Client: What is the most distinctive residue at this site on the PsiF repeat-containing protein from Pseudogulbenkiania?

Consultant: A phenylalanine, the site's only loop residue, set among largely polar helices.

Client: The target sequence is: MRQKHGLSGLCALLLAASVGAQPWQAGPDNTPGWKMMTPEERSEHIKTMHSFTSLESCQAYLKQHRDQMQQRAKSRHMRSLGRMRHDPCQQMKAMGQFKPAP

The starting binder, a nanobody numbered sequentially along its chain, is: QVQLQESGGGLVQAGGSLRLSCAASEHISSRVVMGWFRQAPGKEREFVAAINWNVGSTYYADSVKGRFTISRDNAKRTQYLQMSSLKPEDTAVYYCAAGPGILFDEEAAGYSYWGQGTQVTVSS

Predicted complex (target, then binder):
Amino acid sequence: MRQKHGLSGLCALLLAASVGAQPWQAGPDNTPGWKMMTPEERSEHIKTMHSFTSLESCQAYLKQHRDQMQQRAKSRHMRSLGRMRHDPCQQMKAMGQFKPAP
Amino acid sequence: QVQLQESGGGLVQAGGSLRLSCAASEHISSRVVMGWFRQAPGKEREFVAAINWNVGSTYYADSVKGRFTISRDNAKRTQYLQMSSLKPEDTAVYYCAAGPGILFDEEAAGYSYWGQGTQVTVSS
Repeated sequence: MRQKHGLSGLCALLLAASVGAQPWQAGPDNTPGWKMMTPEERSEHIKTMHSFTSLESCQAYLKQHRDQMQQRAKSRHMRSLGRMRHDPCQQMKAMGQFKPAP
Repeated sequence: QVQLQESGGGLVQAGGSLRLSCAASEHISSRVVMGWFRQAPGKEREFVAAINWNVGSTYYADSVKGRFTISRDNAKRTQYLQMSSLKPEDTAVYYCAAGPGILFDEEAAGYSYWGQGTQVTVSS
């Protein structure tokens, strides 16, 4: 079941309290090439984003992911990727959701 | 400066098994995907299998699915390709590769680091 109704309309107060502890999520505003990714690729990307222990390793992955999505856009004769509205690695850092360093 | 070194190739009869190893000279925090490609004489290099180094997810070419298993040992910075039920068509030079990539991307261009290859010969 998708979360289609979000927090609006229903027992929103209860759901809003629960939502405050949610993990970082991927979407079109923070994921280069989102619309060109299959559901399996999106799921794998989310797992990978949660695997990093540092901002530096996250940013290196993100740059390379963006480069690969740019190549995919080119090979499909699509427009170049624009800038993301949100940096997902900075979001992960701000939410304290990087794994502890080994 | 990452160097990849394959080992474990050799001659084996059809139906046999072989395990390839690929050791990395150093840890690369941005490397997410490691994989295997192979190239038979007169053919293009083709994708065999890949593993997400950080999370352990795997992906296989249809031609090897059910016969080959990729795995990794993070402490040894080594990935493995266990090959079973080998066929003469599996004869090739096998290349270890690593890249930032997308696990399901079979294109060699997604891989930045390559080993020098190890020969696998399957006799009938």

How does it sit?

Consultant: Every structure and outcome here is computed, with no affinity measurement behind it. The binder's CDR2 loop hydrogen-bonds to target Glu44, Thr48 and Ser51, while CDR3 lies against target residues including Glu41, Gln68 and Met69. All swaps are in the binder, and each step is built on and compared with the best design so far.

Client: What comes of serine 30 to valine, glycine 101 to proline, leucine 103 to methionine and glycine 110 to serine?

Consultant: Predicted affinity is much lower, and no reliable pose emerges. Binder Leu103 originally rests on target Glu44, and the Gly110 backbone hydrogen-bonds to target Gln68. Replacing the glycines may restrict CDR3, but no single swap can be blamed. The starting design stays.

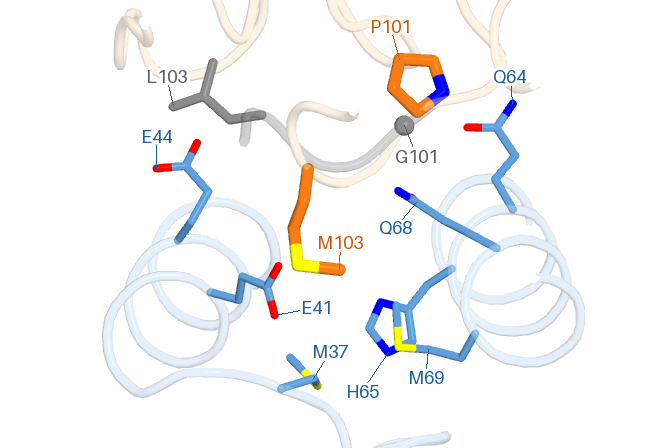
Leucine 103 to methionine and glycine 101 to proline near target Glu44 and Gln68, with old side chains gray, new ones orange and target residues blue. These views use one predicted model apiece and draw its polar contacts as dashes; the description keeps to bonds found in a majority of the models.

Client: And valine 33 to leucine with aspartate 105 to proline?

Consultant: Predicted affinity is much higher, so both carry forward. Neither position holds a steady target contact before or after, but the pose moves. Binder Tyr59 gains a hydrogen bond to target Glu44, Ile102 trades target Glu41 for Glu44 and His45, and Val32 leaves target Thr48 and Tyr61. The effect is presumably indirect, perhaps through proline stiffening CDR3.

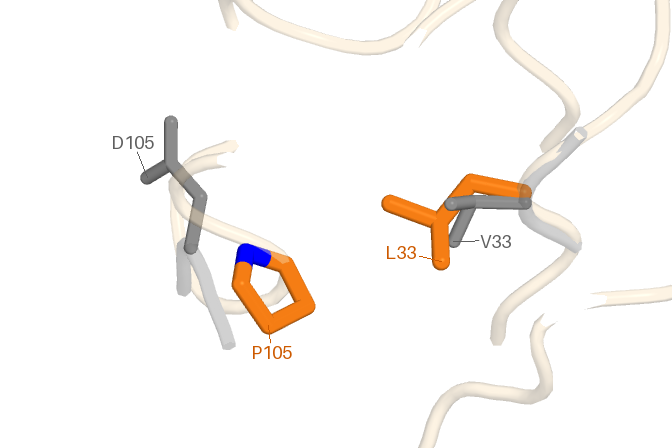
Aspartate 105 to proline and valine 33 to leucine, with the old binder laid onto the new pose and no target residue near enough to draw.

Client: What about serine 30 to asparagine, proline 100 to tyrosine and glycine 110 to glutamine?

Consultant: These give higher predicted affinity and are kept. Binder Asn30 settles against target Ser57. Tyr100 covers target Ala60 as well as the Gln64 that proline touches, and Gln110 turns a glancing contact into a hydrogen bond with target Gln68. Longer side chains plausibly reach more of the helix, although binder Ile102 loses target His45.

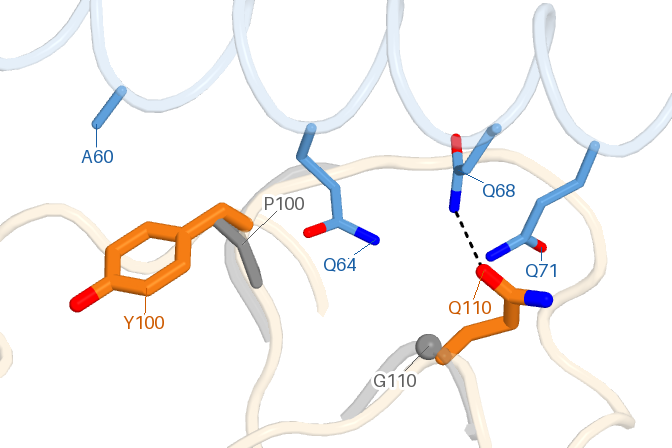
Proline 100 to tyrosine and glycine 110 to glutamine, with target Ala60, Gln64 and Gln68.

Client: Suppose we take valine 55 to leucine, tyrosine 59 to leucine, leucine 103 to glycine and phenylalanine 104 to tyrosine?

Consultant: Predicted affinity falls sharply, with no dependable pose, so we keep none. By now binder Leu103 lies against target Glu41, Gln68 and Met69, and glycine has no side chain to fill that space. Leucine at 59 also cannot hydrogen-bond to target Glu44. Either loss could matter.

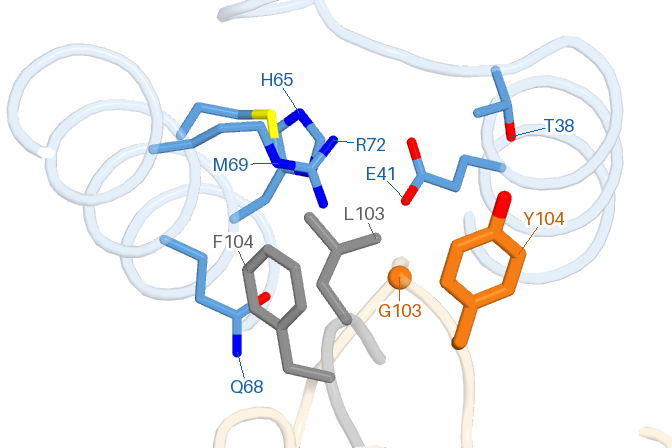
Leucine 103 to glycine and phenylalanine 104 to tyrosine, with target Glu41, Gln68, Met69 and Arg72.

Client: How do isoleucine 28 to serine, glycine 99 to threonine and phenylalanine 104 to glycine fare?

Consultant: Predicted affinity is about the same, and they are not adopted. The binder gives up Phe104's contact with target Gln68 and Arg72, while Ile102 gains target His45 and Leu103 gains target His65. Thr99 only grazes the target, and position 28 stays clear. The gains may offset the missing ring.

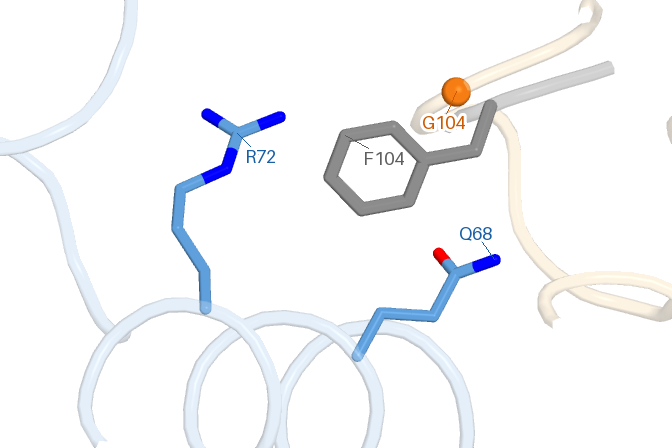
Phenylalanine 104 to glycine, with target Gln68 and Arg72.

Client: What of asparagine 52 to aspartate, asparagine 54 to serine, tyrosine 100 to phenylalanine and glycine 101 to methionine?

Consultant: The result is much lower predicted affinity and no trustworthy pose, so the set is dropped. Binder Asn52 hydrogen-bonds to target Glu44 and Thr48, and aspartate would put a negative charge beside that glutamate. Shortening binder Asn54 may also cost its bond to target Ser51.

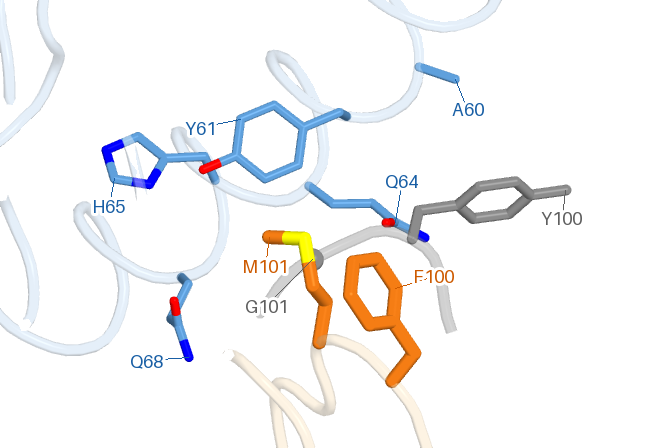
Glycine 101 to methionine and tyrosine 100 to phenylalanine, with target Ala60, Tyr61, Gln64 and Gln68.

Client: And asparagine 30 to tyrosine, valine 32 to isoleucine, asparagine 52 to serine and serine 57 to alanine?

Consultant: Predicted affinity is far lower, the pose is unresolved, and nothing carries forward. Alanine lacks the hydroxyl that binder Ser57 offers target Glu44. Larger CDR1 side chains might also crowd the spot where binder Val32 meets that loop residue, target Phe52.

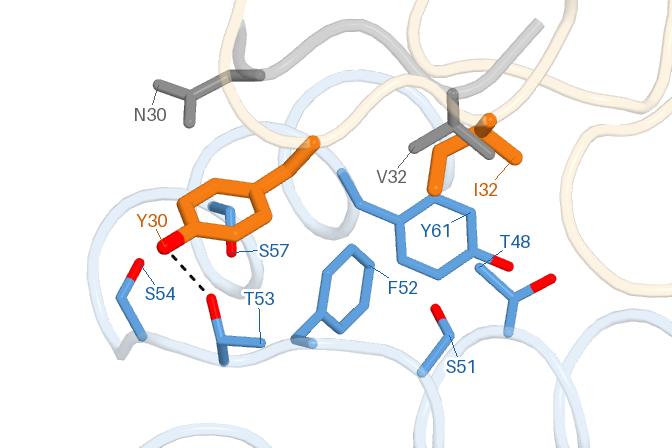
Asparagine 30 to tyrosine and valine 32 to isoleucine, with target Phe52, Ser57 and Tyr61.

Client: What happens with tryptophan 53 to leucine, glycine 99 to threonine, phenylalanine 104 to glycine and glutamate 106 to arginine?

Consultant: Predicted affinity is higher, making this the best design so far. As before, the ring at 104 goes, and binder Ile102 and Leu103 pick up target His45 and His65. The earlier step sharing the swaps at 99 and 104 shows no gain, which points to Leu53, Arg106 or retaining Ile28. None steadily touches the target, so contacts leave the difference unexplained.

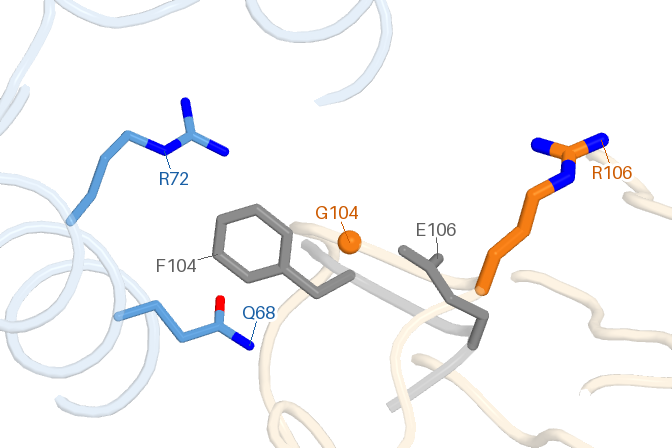
Phenylalanine 104 to glycine and glutamate 106 to arginine, with target Gln68 and Arg72.

Client: How about asparagine 52 to serine, tyrosine 59 to phenylalanine and leucine 103 to tyrosine?

Consultant: Predicted affinity is much lower, so these are set aside. Binder Ser52 keeps the bond to target Glu44 but loses Thr48, and Phe59, lacking a hydroxyl, leaves target Glu44 for Glu40. Tyr103 adds a hydrogen bond to target His65, and Arg106 forms a salt bridge with target Glu40. Yet the pose shifts, losing packing on target Ser51, Phe52 and Ser57. The new contacts apparently fail to compensate.

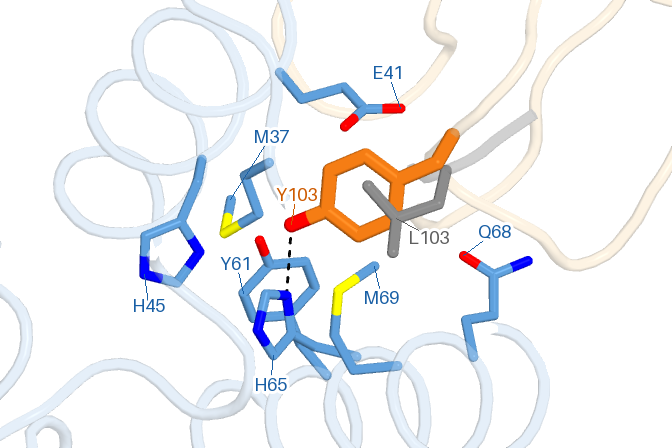
Leucine 103 to tyrosine, with target Met37, Glu41, His65, Gln68 and Met69.

Client: What follows from asparagine 30 to serine, leucine 33 to glycine, asparagine 54 to isoleucine and glutamine 110 to glycine?

Consultant: A large drop in predicted affinity, so none is kept. Binder Ile54 cannot make asparagine's hydrogen bond to target Ser51, and Ser30 lets go of target Ser57, though Gly110 still bonds to target Gln68 through its backbone. The pose moves, with binder Val32 trading target Phe52 for Tyr61. Glycine at 33 may also loosen the loop's support.

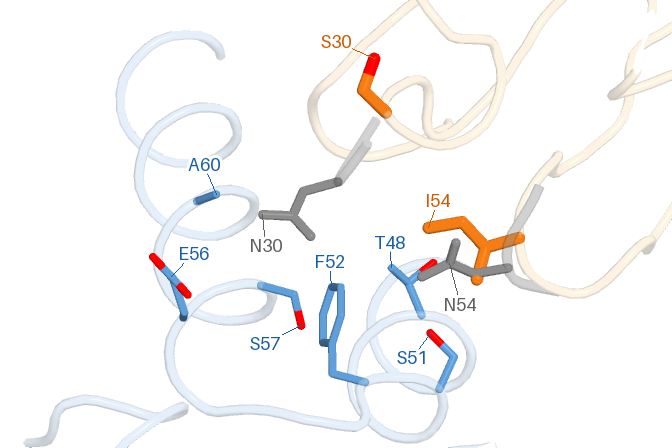
Asparagine 54 to isoleucine and asparagine 30 to serine, with target Ser51, Phe52 and Ser57.

Client: And asparagine 52 to aspartate, threonine 99 to asparagine, isoleucine 102 to valine and leucine 103 to isoleucine?

Consultant: Modest as they look, they leave predicted affinity far lower and the pose uncertain, and are discarded. Aspartate again risks repelling target Glu44. Binder Ile102 nestles against target Glu44, His45, Thr48 and Tyr61, a space valine may underfill, while isoleucine at 103 branches closer to the backbone than leucine.

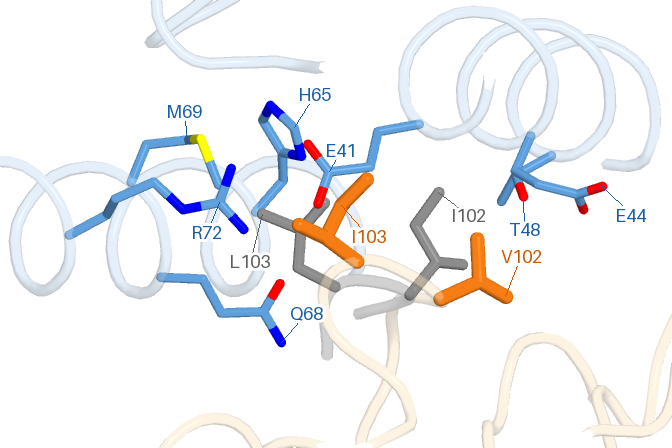
Leucine 103 to isoleucine and isoleucine 102 to valine, with target Glu44, Thr48, His65 and Met69.

Client: What about valine 55 to tyrosine, leucine 103 to aspartate, glutamine 110 to asparagine and serine 112 to asparagine?

Consultant: Predicted affinity drops steeply, with no credible pose, so we leave them. Aspartate would bring a charge to where binder Leu103 meets target Met69 and the acidic Glu41. Asn110 may also be too short to reach target Gln68.

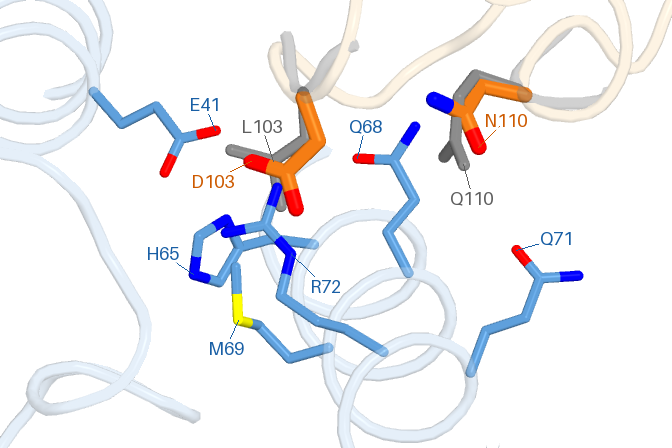
Leucine 103 to aspartate and glutamine 110 to asparagine, laid onto the earlier pose, with target Glu41, Gln68 and Met69.

Client: How do tyrosine 59 to threonine and serine 112 to proline compare?

Consultant: Predicted affinity is essentially unchanged, and the best design so far stands. Binder Thr59 loses the hydrogen bond to target Glu44, while Pro112 brushes target Gln64 just as serine does. That bond therefore looks dispensable, and its loss alone probably does not explain the earlier drops involving position 59.

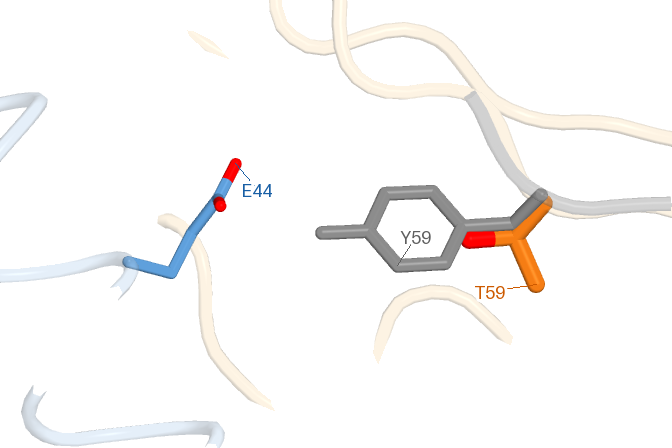
Tyrosine 59 to threonine, with target Glu44.

Client: And asparagine 30 to arginine, valine 55 to glycine, serine 57 to glycine and tyrosine 100 to proline?

Consultant: Here predicted affinity is much lower, and the swaps are dropped. Binder Gly55 hardly reaches target Lys47, Pro100 only skims target Ala60 and Gln64, and positions 57 and 59 both lose their bonds to target Glu44. Arg30 rests on target Ala60, apparently too little to make up for the stripped side chains.

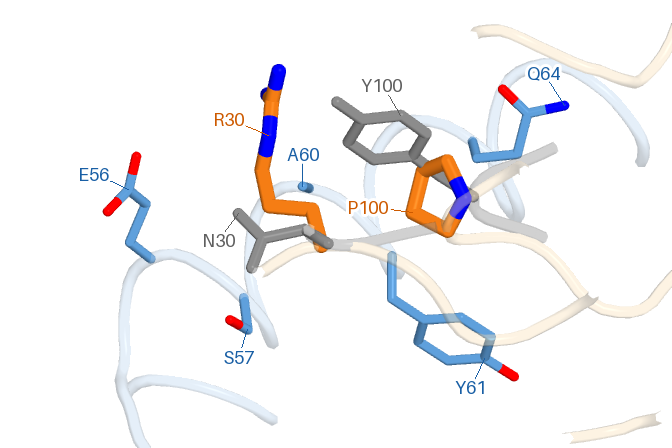
Tyrosine 100 to proline and asparagine 30 to arginine, with target Ser57, Ala60 and Gln64.

Client: What of asparagine 52 to arginine, valine 55 to isoleucine, serine 57 to arginine and leucine 103 to phenylalanine?

Consultant: Much lower predicted affinity and no settled pose mean these stay out. Arginine might seem a natural partner for target Glu44, but binder Asn52 and Ser57 already reach it with short side chains, so there may be no room. A ring at 103 could also alter the fit against target His65 and Met69.

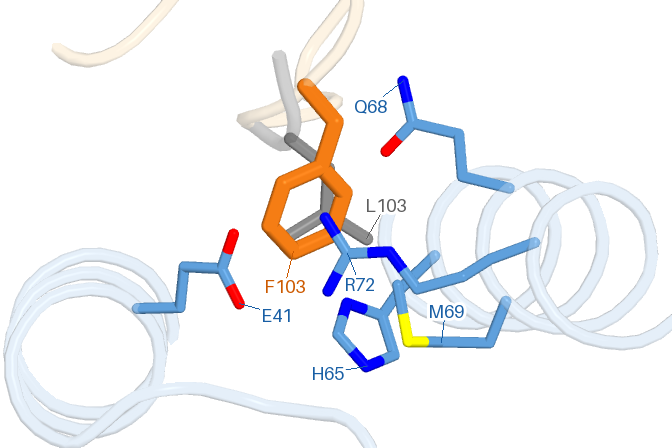
Leucine 103 to phenylalanine, with target Glu41, His65, Gln68 and Met69.

Client: And serine 57 to arginine, threonine 99 to phenylalanine, tyrosine 100 to asparagine and isoleucine 102 to arginine?

Consultant: Predicted affinity is far lower, with no convincing pose, so they are not retained. Arginine would force a long, charged chain into binder Ile102's niche by target His45 and Tyr61, and Asn100 gives up the ring covering target Ala60 and Gln64. Their separate effects are unknown.

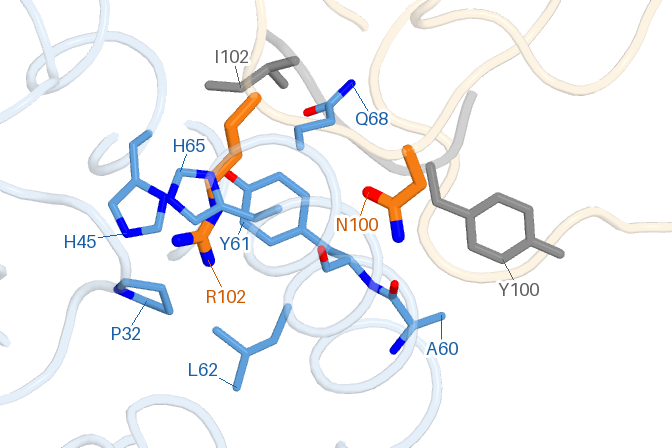
Isoleucine 102 to arginine and tyrosine 100 to asparagine, laid onto the earlier pose, with target His45, Ala60 and Tyr61.

Client: Which design is best overall?

Consultant: The one from the eighth step, with a confidently modelled interface and much higher predicted affinity than the start. It carries Asn30, Leu33, Leu53, Thr99, Tyr100, Gly104, Pro105, Arg106 and Gln110.

Its sequence is: QVQLQESGGGLVQAGGSLRLSCAASEHISNRVLMGWFRQAPGKEREFVAAINLNVGSTYYADSVKGRFTISRDNAKRTQYLQMSSLKPEDTAVYYCAATYGILGPREAAQYSYWGQGTQVTVSS

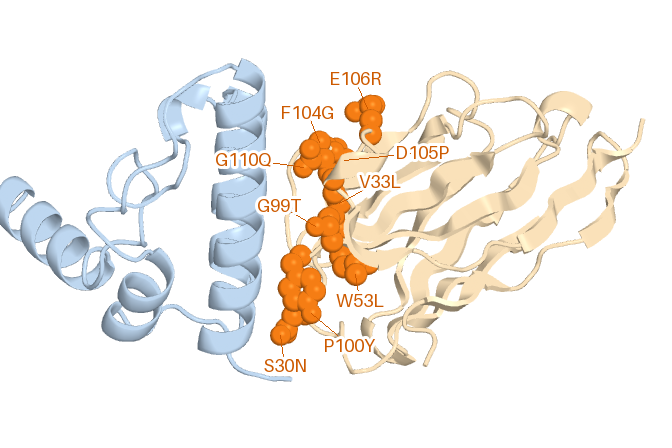
The whole final complex, with the target pale blue, the binder pale orange and side chains that differ from the start as orange spheres.

Client: So what does this target want from a binder?

Consultant: The predictions favor short polar side chains in CDR2: Asn52 and Ser57 for target Glu44, with Asn52 also bonding target Thr48, and Asn54 for target Ser51. Nearby, binder Val55 rests on target Lys47, Val32 on target Phe52 and Asn30 on target Ser57.

In CDR3 they favor medium aliphatic side chains, with Ile102 against target His45 and Tyr61 and Leu103 against target His65 and Met69. These are flanked by Tyr100 over target Ala60 and Gln64, and Gln110 bonding target Gln68. Binder Leu33 and Pro105 are worth keeping together despite lacking steady contacts, while the rings at 59 and 104 look optional.

Since the swaps come in groups, the cautions are inferences. The predictions argue against acids facing target Glu41 or Glu44, arginines at binder positions 52, 57 and 102, reshaping Leu103, and trimming the CDR2 side chains that hold target Glu44, Lys47 and Ser51 at close range.